# Substitutions in an antibody against a DUF2288 domain-containing protein

The antibody Fv covers a surface of the DUF2288 domain-containing protein built from helices, strands and connecting loops, where aromatic and aliphatic side chains lie among charged ones.

Target: MTDQTSTLYAKLLGETAQISWQELQPYFARGALLQVSAALDLVEAAQALAEDDRTKVAAWLGSGDLAKVDEARAEDFLARDPQLWAVVVAPWVLIQERGARTSSN

Starting design: VH: QVQLVQSGAEVKKPGSSVKVSCKASGGSFKFSGFHWVRQAPGQGLEYLGYIFPIDGDTNYNEKFKGRVTITADKSTSTAYMELSSLRSEDTAVYYCARRIITADDGYELYWGQGTMVTVSS VL: DVVMTQSPLSLPVTLGQPASISCRSSQSLEDIFGDNDLYWFQQRPGQSPRRLIYKASNRDSGVPDRFSGSGSGTDFTLKISRVEAEDVGVYYCMQQRGWRLTFGQGTKLEIK

Here is the predicted structure of the unmutated complex.
């Protein structure tokens, strides 16, 4: 699919950073965290939110590829301390777990 | 079984300070937001400010010109609101309200019983 | 800051008749999930506020079905289909899209 509004995508890519769960906890407490599944490009998800692409966002919410971070997920992140990447699209912080490698067979 | 218990009523003189406590039980204290709201006799609800205990972040209604200070003590699960340089118009019931994020319904807002603060000469 | 404006501020109603309270926000309260972060509270004399409606249209547990909420975006309505004596009190709309809570001025419902 086209993801090439090159200026916005490049800007959001440059604003994407690795972050710890401890640094994300204040945003979790505010209800501002959205999790992006490993199946999606984090920056494409951020771009869709920034452009108010309601069709893409609704589809991802329905599939679970985009979801609010809940308390069960927060406890899992606290216990495992995985590699997380984040990009801000106010008022949201989109996060994606990295280090969830190829699943075992 | 979320419950908020506020400290008892206080009578204060103009120019003094009051510190109201709000002890929380149930849920995760550090992941809650704590809001302070007051209501003068016969008036509507007036927002004072909030704290998020996880990082100590606060925000205050500018109307109070730095007279309000909101704090939290995670070790005792207690939020505090201090209002200084009291005036007669600060006579009100002071409420704490706790915001808890839930997975299903968004969030819930739980209110304390209120603390009457009377400022009189 | 999101400004919340209620009307009317005073609402005398005959027992058994419907009542309607309007709330307007200065900004849209709709989030990406399609939920509107608009809440209705009832405050009976001498009591703490009680939540009636959450996310614009959902009745809280134990709230009679004569109460209903509707609206989206910036315009919201609380309706009472048949006012009873116990409904006397002040009704507030509240928003929570931001970190600060802001309230409407309140609507005092009285039996005339």
């Amino acid at each position: 699919m086209t993801d090439q509004t090159s200026t916005l995508y490049a800007k959001l890519l440059g604003e994407t950073a690795q972050i710890s769960w401890q640094e994300l906890q204040p945003y979790f407490a505010r209800g501002a965290l959205l999790q992006v599944s490993a199946a999606l490009d984090l920056v494409e998800a951020a771009q869709a939110l920034a452009e108010d692409d309601r069709t893409k966002v609704a589809a991802w919410l329905g599939s679970g590829d985009l979801a609010k971070v809940d308390e069960a997920r927060a406890e899992d992140f606290l216990a495992r301390d995985p590699q997380l990447w984040a990009v801000v699209v106010a008022p949201w912080v989109l996060i994606q777990e990295r280090g969830a490698r190829t699943s075992s067979n | 079984q979320v419950q908020l218990v506020q400290s008892g009523a206080e009578v204060k003189k103009p120019g003094s300070s009051v510190k109201v406590s709000c002890k929380a039980s149930g849920g995760s204290f550090k992941f809650s937001g704590f809001h302070w709201v007051r209501q003068a006799p016969g008036q509507g609800l007036e927002y004072l400010g909030y704290i998020f205990p996880i990082d100590g972040d606060t925000n205050y209604n500018e109307k109070f010109k730095g007279r309000v200070t909101i704090t939290a003590d995670k070790s005792t699960s207690t939020a505090y609101m201090e209002l200084s340089s009291l005036r007669s118009e600060d006579t009100a019931v002071y409420y704490c309200a706790r915001r808890i994020i839930t997975a299903d319904d968004g969030y819930e807002l739980y209110w304390g019983q209120g603390t009457m603060v009377t400022v009189s000469s | 800051d999101v400004v919340m404006t209620q009307s009317p501020l005073s609402l005398p109603v005959t027992l058994g008749q419907p009542a309607s309270i309007s709330c307007r926000s200065s900004q849209s309260l709709e989030d990406i999930f399609g939920d509107n972060d608009l809440y209705w509270f009832q405050q009976r004399p001498g009591q703490s506020p009680r939540r009636l409606i959450y996310k614009a249209s959902n009745r809280d547990s134990g709230v009679p079905d004569r109460f209903s909420g509707s609206g989206s975006g910036t315009d919201f309505t609380l309706k009472i289909s048949r006012v009873e004596a116990e409904d006397v009190g002040v009704y507030y709309c509240m928003q929570q899209r931001g970190w600060r809570l802001t309230f409407g001025q309140g609507t005092k419902l009285e039996i005339k």

All structures are predicted, and every outcome comes from comparing computed interface scores, not from measurement. Residues are numbered sequentially along each chain, without a standard antibody scheme.

Initially, heavy-chain CDR-H1 and CDR-H2 cover the helical stretch from target Q25 to R30, while light-chain CDR-L1 rests on a largely hydrophobic patch around target W92. Each variant is compared with the working design, the best sequence so far.

## Heavy-chain R99K

Heavy-chain R99K leaves predicted binding essentially unchanged. This CDR-H3 arginine only grazes target R30, and lysine keeps the positive charge without forming a lasting contact, so little seems to be at stake. The starting sequence remains the working design.

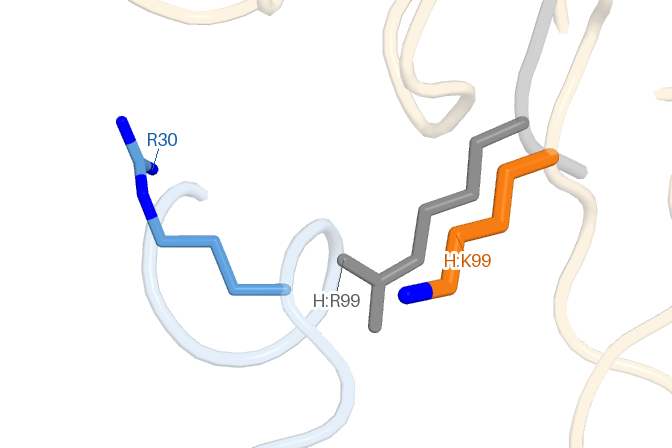
Heavy-chain R99K near target R30, with the old side chain gray, the new one orange and target residues blue. Throughout, dashed lines are the polar contacts of just the one model drawn; some don't hold up in repeat predictions, and the text doesn't count them.

## Heavy-chain R99P

Heavy-chain R99P is disfavored by the calculation and dropped. Proline has no consistent target contact, but neither does the tolerated lysine. The penalty may therefore come from proline's restricted backbone at the base of CDR-H3.

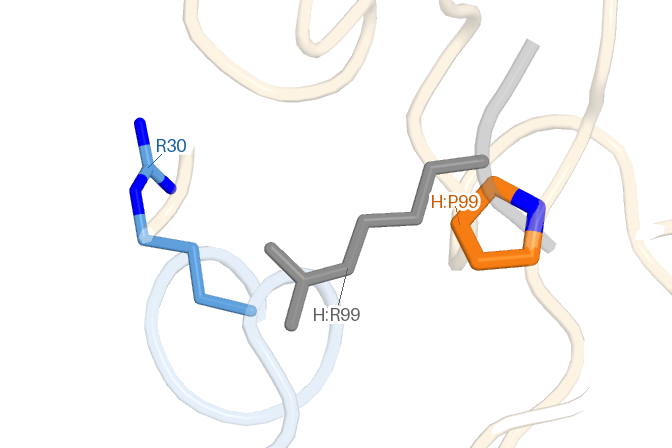
Heavy-chain R99P near target R30.

## Heavy-chain D55Q

With heavy-chain D55Q, predicted affinity falls. The CDR-H2 aspartate lies against target P26 and forms a salt bridge with target R30. Glutamine is longer and neutral, and the variant cannot be placed reliably on the target. Loss of the charge pair is a likely cause, and aspartate stays.

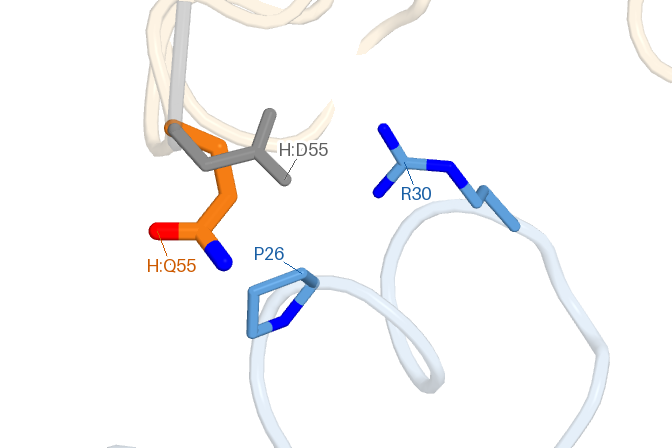
Heavy-chain D55Q, overlaid on the earlier design's pose, with target P26 and R30.

## Heavy-chain F31I + F52V

Heavy-chain F31I + F52V is inferior by the score. Heavy-chain F31 in CDR-H1 contacts target Q25 and F28, while heavy-chain F52 in CDR-H2 covers target A29 and R30. The variant's binding orientation is uncertain. Smaller, branched side chains probably cover less surface, although either substitution could be responsible. Both rings are retained.

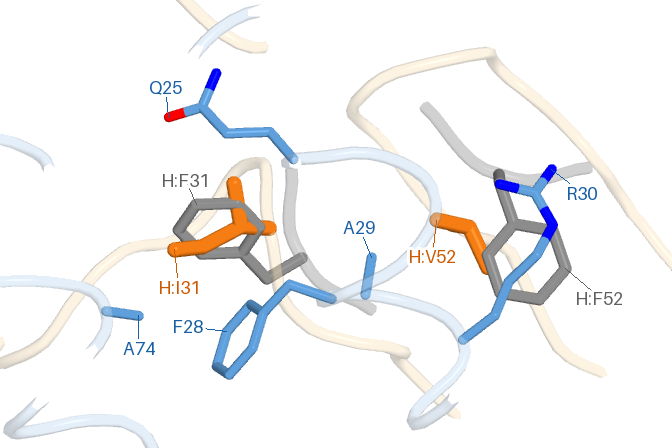
Heavy-chain F31I + F52V with target Q25, F28, A29, R30 and A74.

## Heavy-chain F52Y + D57N

Heavy-chain F52Y + D57N reduces predicted binding and is set aside. Tyrosine still touches target A29 but loses target R30. Nearby in CDR-H2, asparagine lies against that arginine and replaces the aspartate's salt bridge with a hydrogen bond. A neutral amide may be a poorer partner for the positive charge.

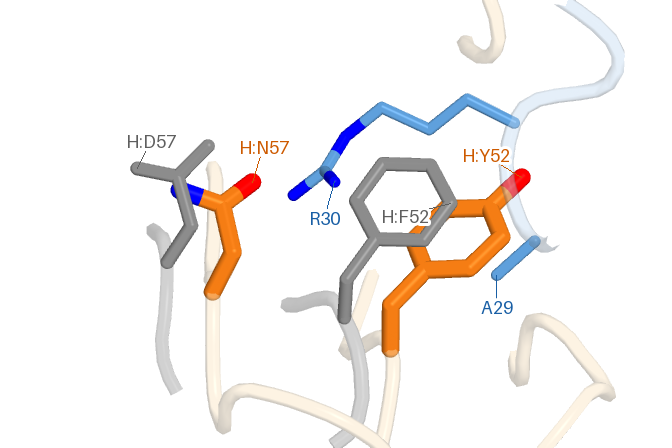
Heavy-chain F52Y + D57N beside target A29 and R30.

## Heavy-chain R99S + light-chain W99H

Heavy-chain R99S + light-chain W99H scores about level with the working design and is not adopted. The CDR-L3 tryptophan leans on target R30, which the heavy-chain arginine only brushes. Neither smaller replacement holds a target contact, suggesting that both original contacts are dispensable here.

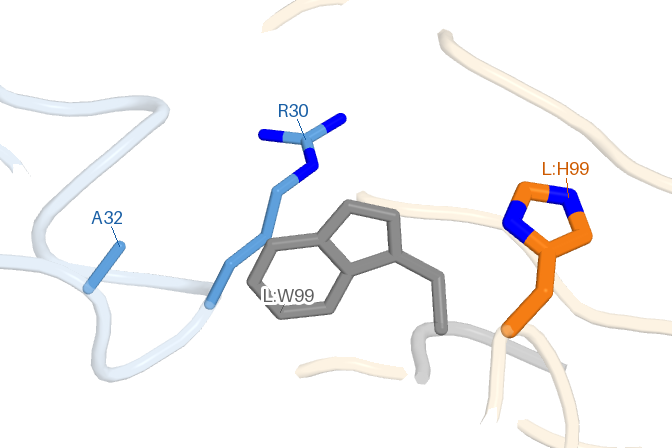
Light-chain W99H with target R30 and A32.

## Heavy-chain I54Y

Heavy-chain I54Y makes predicted affinity fall sharply. The CDR-H2 isoleucine fits against target Q25 and P26, whereas the tyrosine variant has no dependable docked arrangement. A long aromatic side chain may be too bulky this close to the helix. Isoleucine stays.

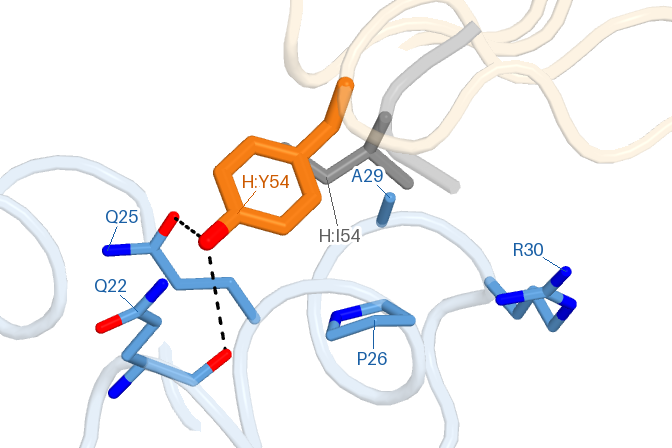
Heavy-chain I54Y with target Q22, Q25, P26, A29 and R30.

## Heavy-chain I54L + light-chain F33A

Heavy-chain I54L + light-chain F33A is disfavored by the calculation and discarded. Leucine shifts the branching of the side chain facing target Q25 and P26. Alanine removes the CDR-L1 ring that contacts target L34, L61, K68 and W92. Losing that hydrophobic packing is a plausible cause, but the modelled complex is uncertain and neither substitution is tested alone.

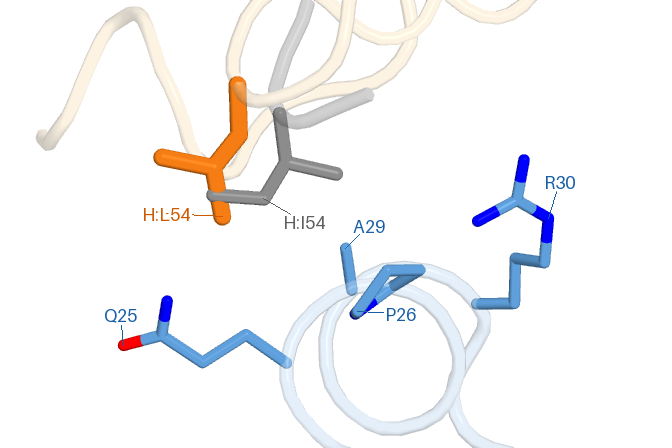
Heavy-chain I54L, overlaid on the earlier design's pose, with target Q25, P26, A29 and R30.

## Heavy-chain F52Y + light-chain W99F

After heavy-chain F52Y + light-chain W99F, predicted binding is about the same, so neither is carried forward. Tyrosine maintains contact with target A29 and R30, phenylalanine still meets target R30, and heavy-chain Y107 gains a contact with target G31. Tolerance of tyrosine here suggests, without proving, that heavy-chain D57N drives the loss in the earlier pair.

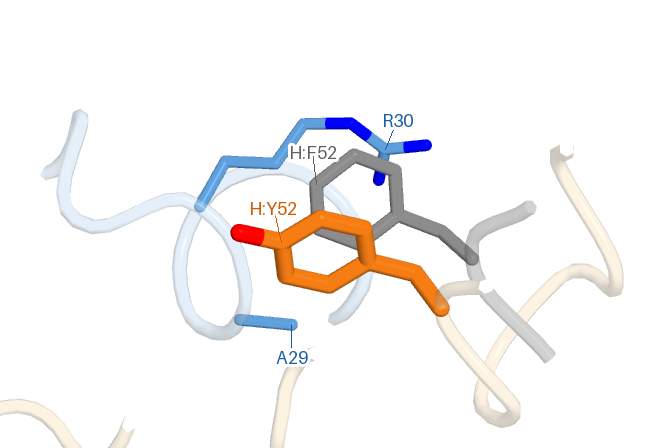
Heavy-chain F52Y beside target A29 and R30.

## Heavy-chain A103T + light-chain I32G

Heavy-chain A103T + light-chain I32G is roughly neutral by the score, and the working design stands. In CDR-H3, threonine touches target D70 as alanine does. In CDR-L1, glycine gives up isoleucine's packing against target V57 and W92 and only skims target D52. Light-chain F33 now reaches target V57, which may compensate.

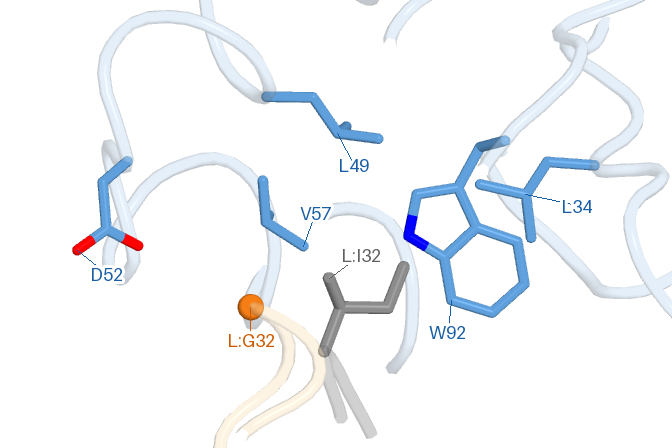
Light-chain I32G with target L34, L49, D52, V57 and W92.

## Heavy-chain F31R + D55P

Heavy-chain F31R + D55P greatly reduces predicted binding and is rejected. Arginine puts a charge where a ring meets target Q25 and F28. Proline removes a carboxylate paired with target R30 and constrains CDR-H2. Either could be damaging, and the variant yields no trustworthy binding geometry.

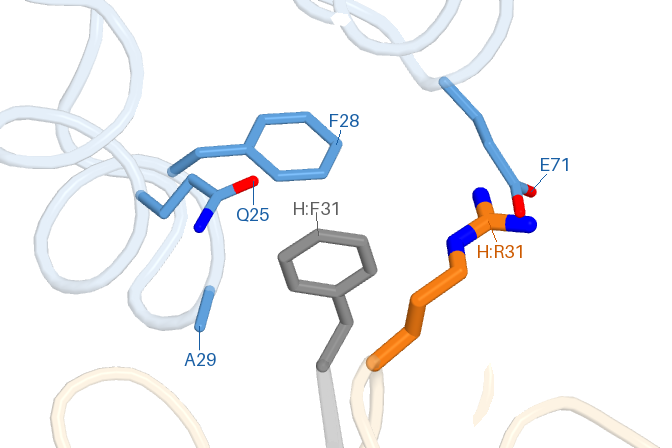
Heavy-chain F31R, overlaid on the earlier design's pose, with target Q25, F28, A29 and E71.

## Heavy-chain A103P

With heavy-chain A103P, predicted affinity holds about steady. Proline loses alanine's contact with target D70, suggesting that this contact contributes little. The working design is still the starting sequence.

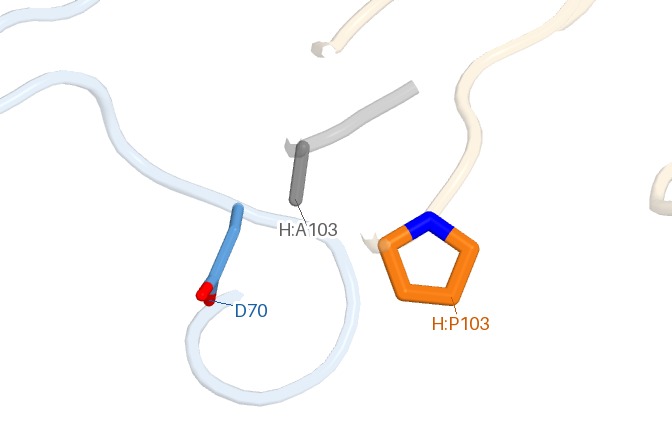
Heavy-chain A103P near target D70.

## Heavy-chain S28T

Heavy-chain S28T improves predicted binding and enters the working design. The CDR-H1 serine scarcely reaches target E71, whereas threonine makes a backbone hydrogen bond with it and another hydrogen bond with target E75. Heavy-chain F31 also gains packing against target E71 and A74, and heavy-chain I101 against target F28. Threonine keeps the hydroxyl and adds a methyl branch, which may steady the loop against the acidic helix.

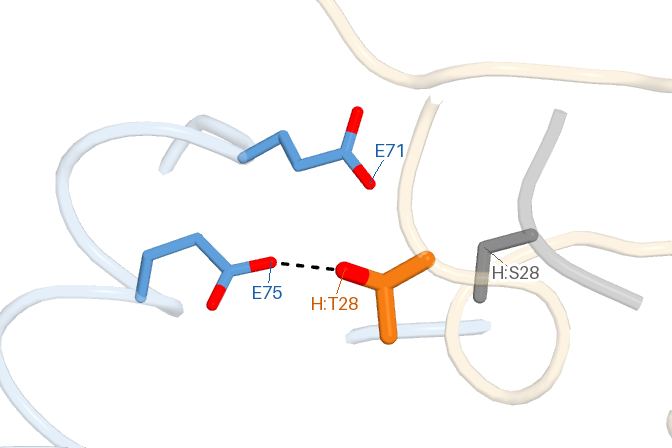
Heavy-chain S28T with target E71 and E75.

## Heavy-chain G33A + T102V

Heavy-chain G33A + T102V is superior by the score, and both substitutions are kept. Their own contacts do not explain why: neither glycine nor alanine in CDR-H1 engages the target consistently, and valine in CDR-H3, like threonine, only grazes target D70. However, heavy-chain R99 gains a hydrogen bond to the backbone of target A29. One or both substitutions may act indirectly through loop shape.

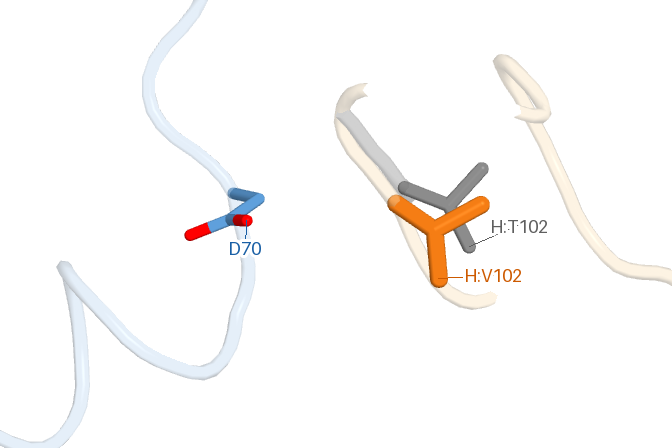
Heavy-chain T102V near target D70.

## Light-chain W99F

With light-chain W99F alone, predicted affinity rises, and the substitution is adopted. In the working design, tryptophan lies against target R30 and hydrogen-bonds to its backbone. Phenylalanine preserves the packing but loses the bond, so the contacts leave the gain unexplained. Its earlier neutral result comes with heavy-chain F52Y and a different background, suggesting that context matters.

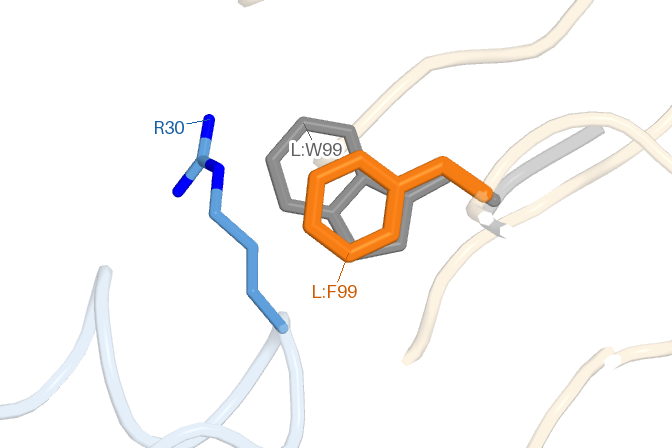
Light-chain W99F beside target R30.

## The resulting design

The best design combines heavy-chain S28T + G33A + T102V with light-chain W99F. It is far superior to the start by the score, and its interface is predicted with confidence.

Final design: VH: QVQLVQSGAEVKKPGSSVKVSCKASGGTFKFSAFHWVRQAPGQGLEYLGYIFPIDGDTNYNEKFKGRVTITADKSTSTAYMELSSLRSEDTAVYYCARRIIVADDGYELYWGQGTMVTVSS VL: DVVMTQSPLSLPVTLGQPASISCRSSQSLEDIFGDNDLYWFQQRPGQSPRRLIYKASNRDSGVPDRFSGSGSGTDFTLKISRVEAEDVGVYYCMQQRGFRLTFGQGTKLEIK

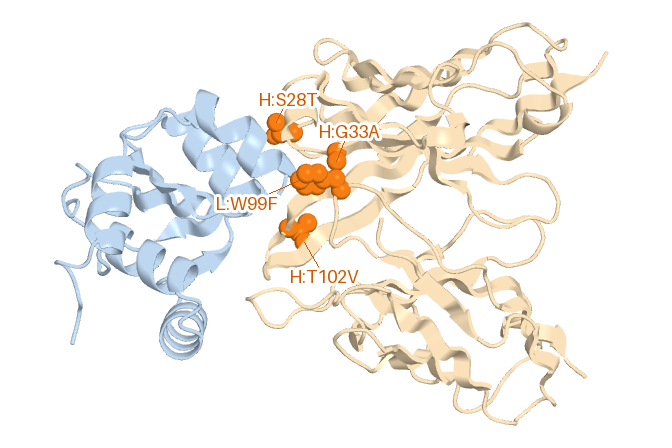
The whole final complex, with the target pale blue, the binder pale orange and side chains that differ from the start as orange spheres.

## What this target wants from a binder

The predictions favor aromatic packing at two sites. Heavy-chain F31 sits among the helical target residues W21, Q25, F28, E71, A74, E75 and L78, and light-chain F33 covers target L34, L61, K68 and W92. Beside the first site, threonine at heavy-chain 28 supplies hydrogen bonds to target E71 and E75. Heavy-chain I101 adds packing against target F28 and A29 and pairs backbones with target E71.

Around target R30, the calculation favors the acidic heavy-chain D55 and D57, together with rings at heavy-chain 52 and light-chain 99, preferably phenylalanine at the latter in the final background. A compact isoleucine suits heavy-chain 54, and heavy-chain A33 and V102 are favored as a pair. Heavy-chain 103 and light-chain 32 appear more permissive.

The predictions argue against neutralizing the CDR-H2 aspartates, placing tyrosine at heavy-chain 54 or putting proline at heavy-chain 99. They also disfavor removing the rings at heavy-chain 31, heavy-chain 52 or light-chain 33, although that evidence, like that for heavy-chain D57, comes only from paired substitutions.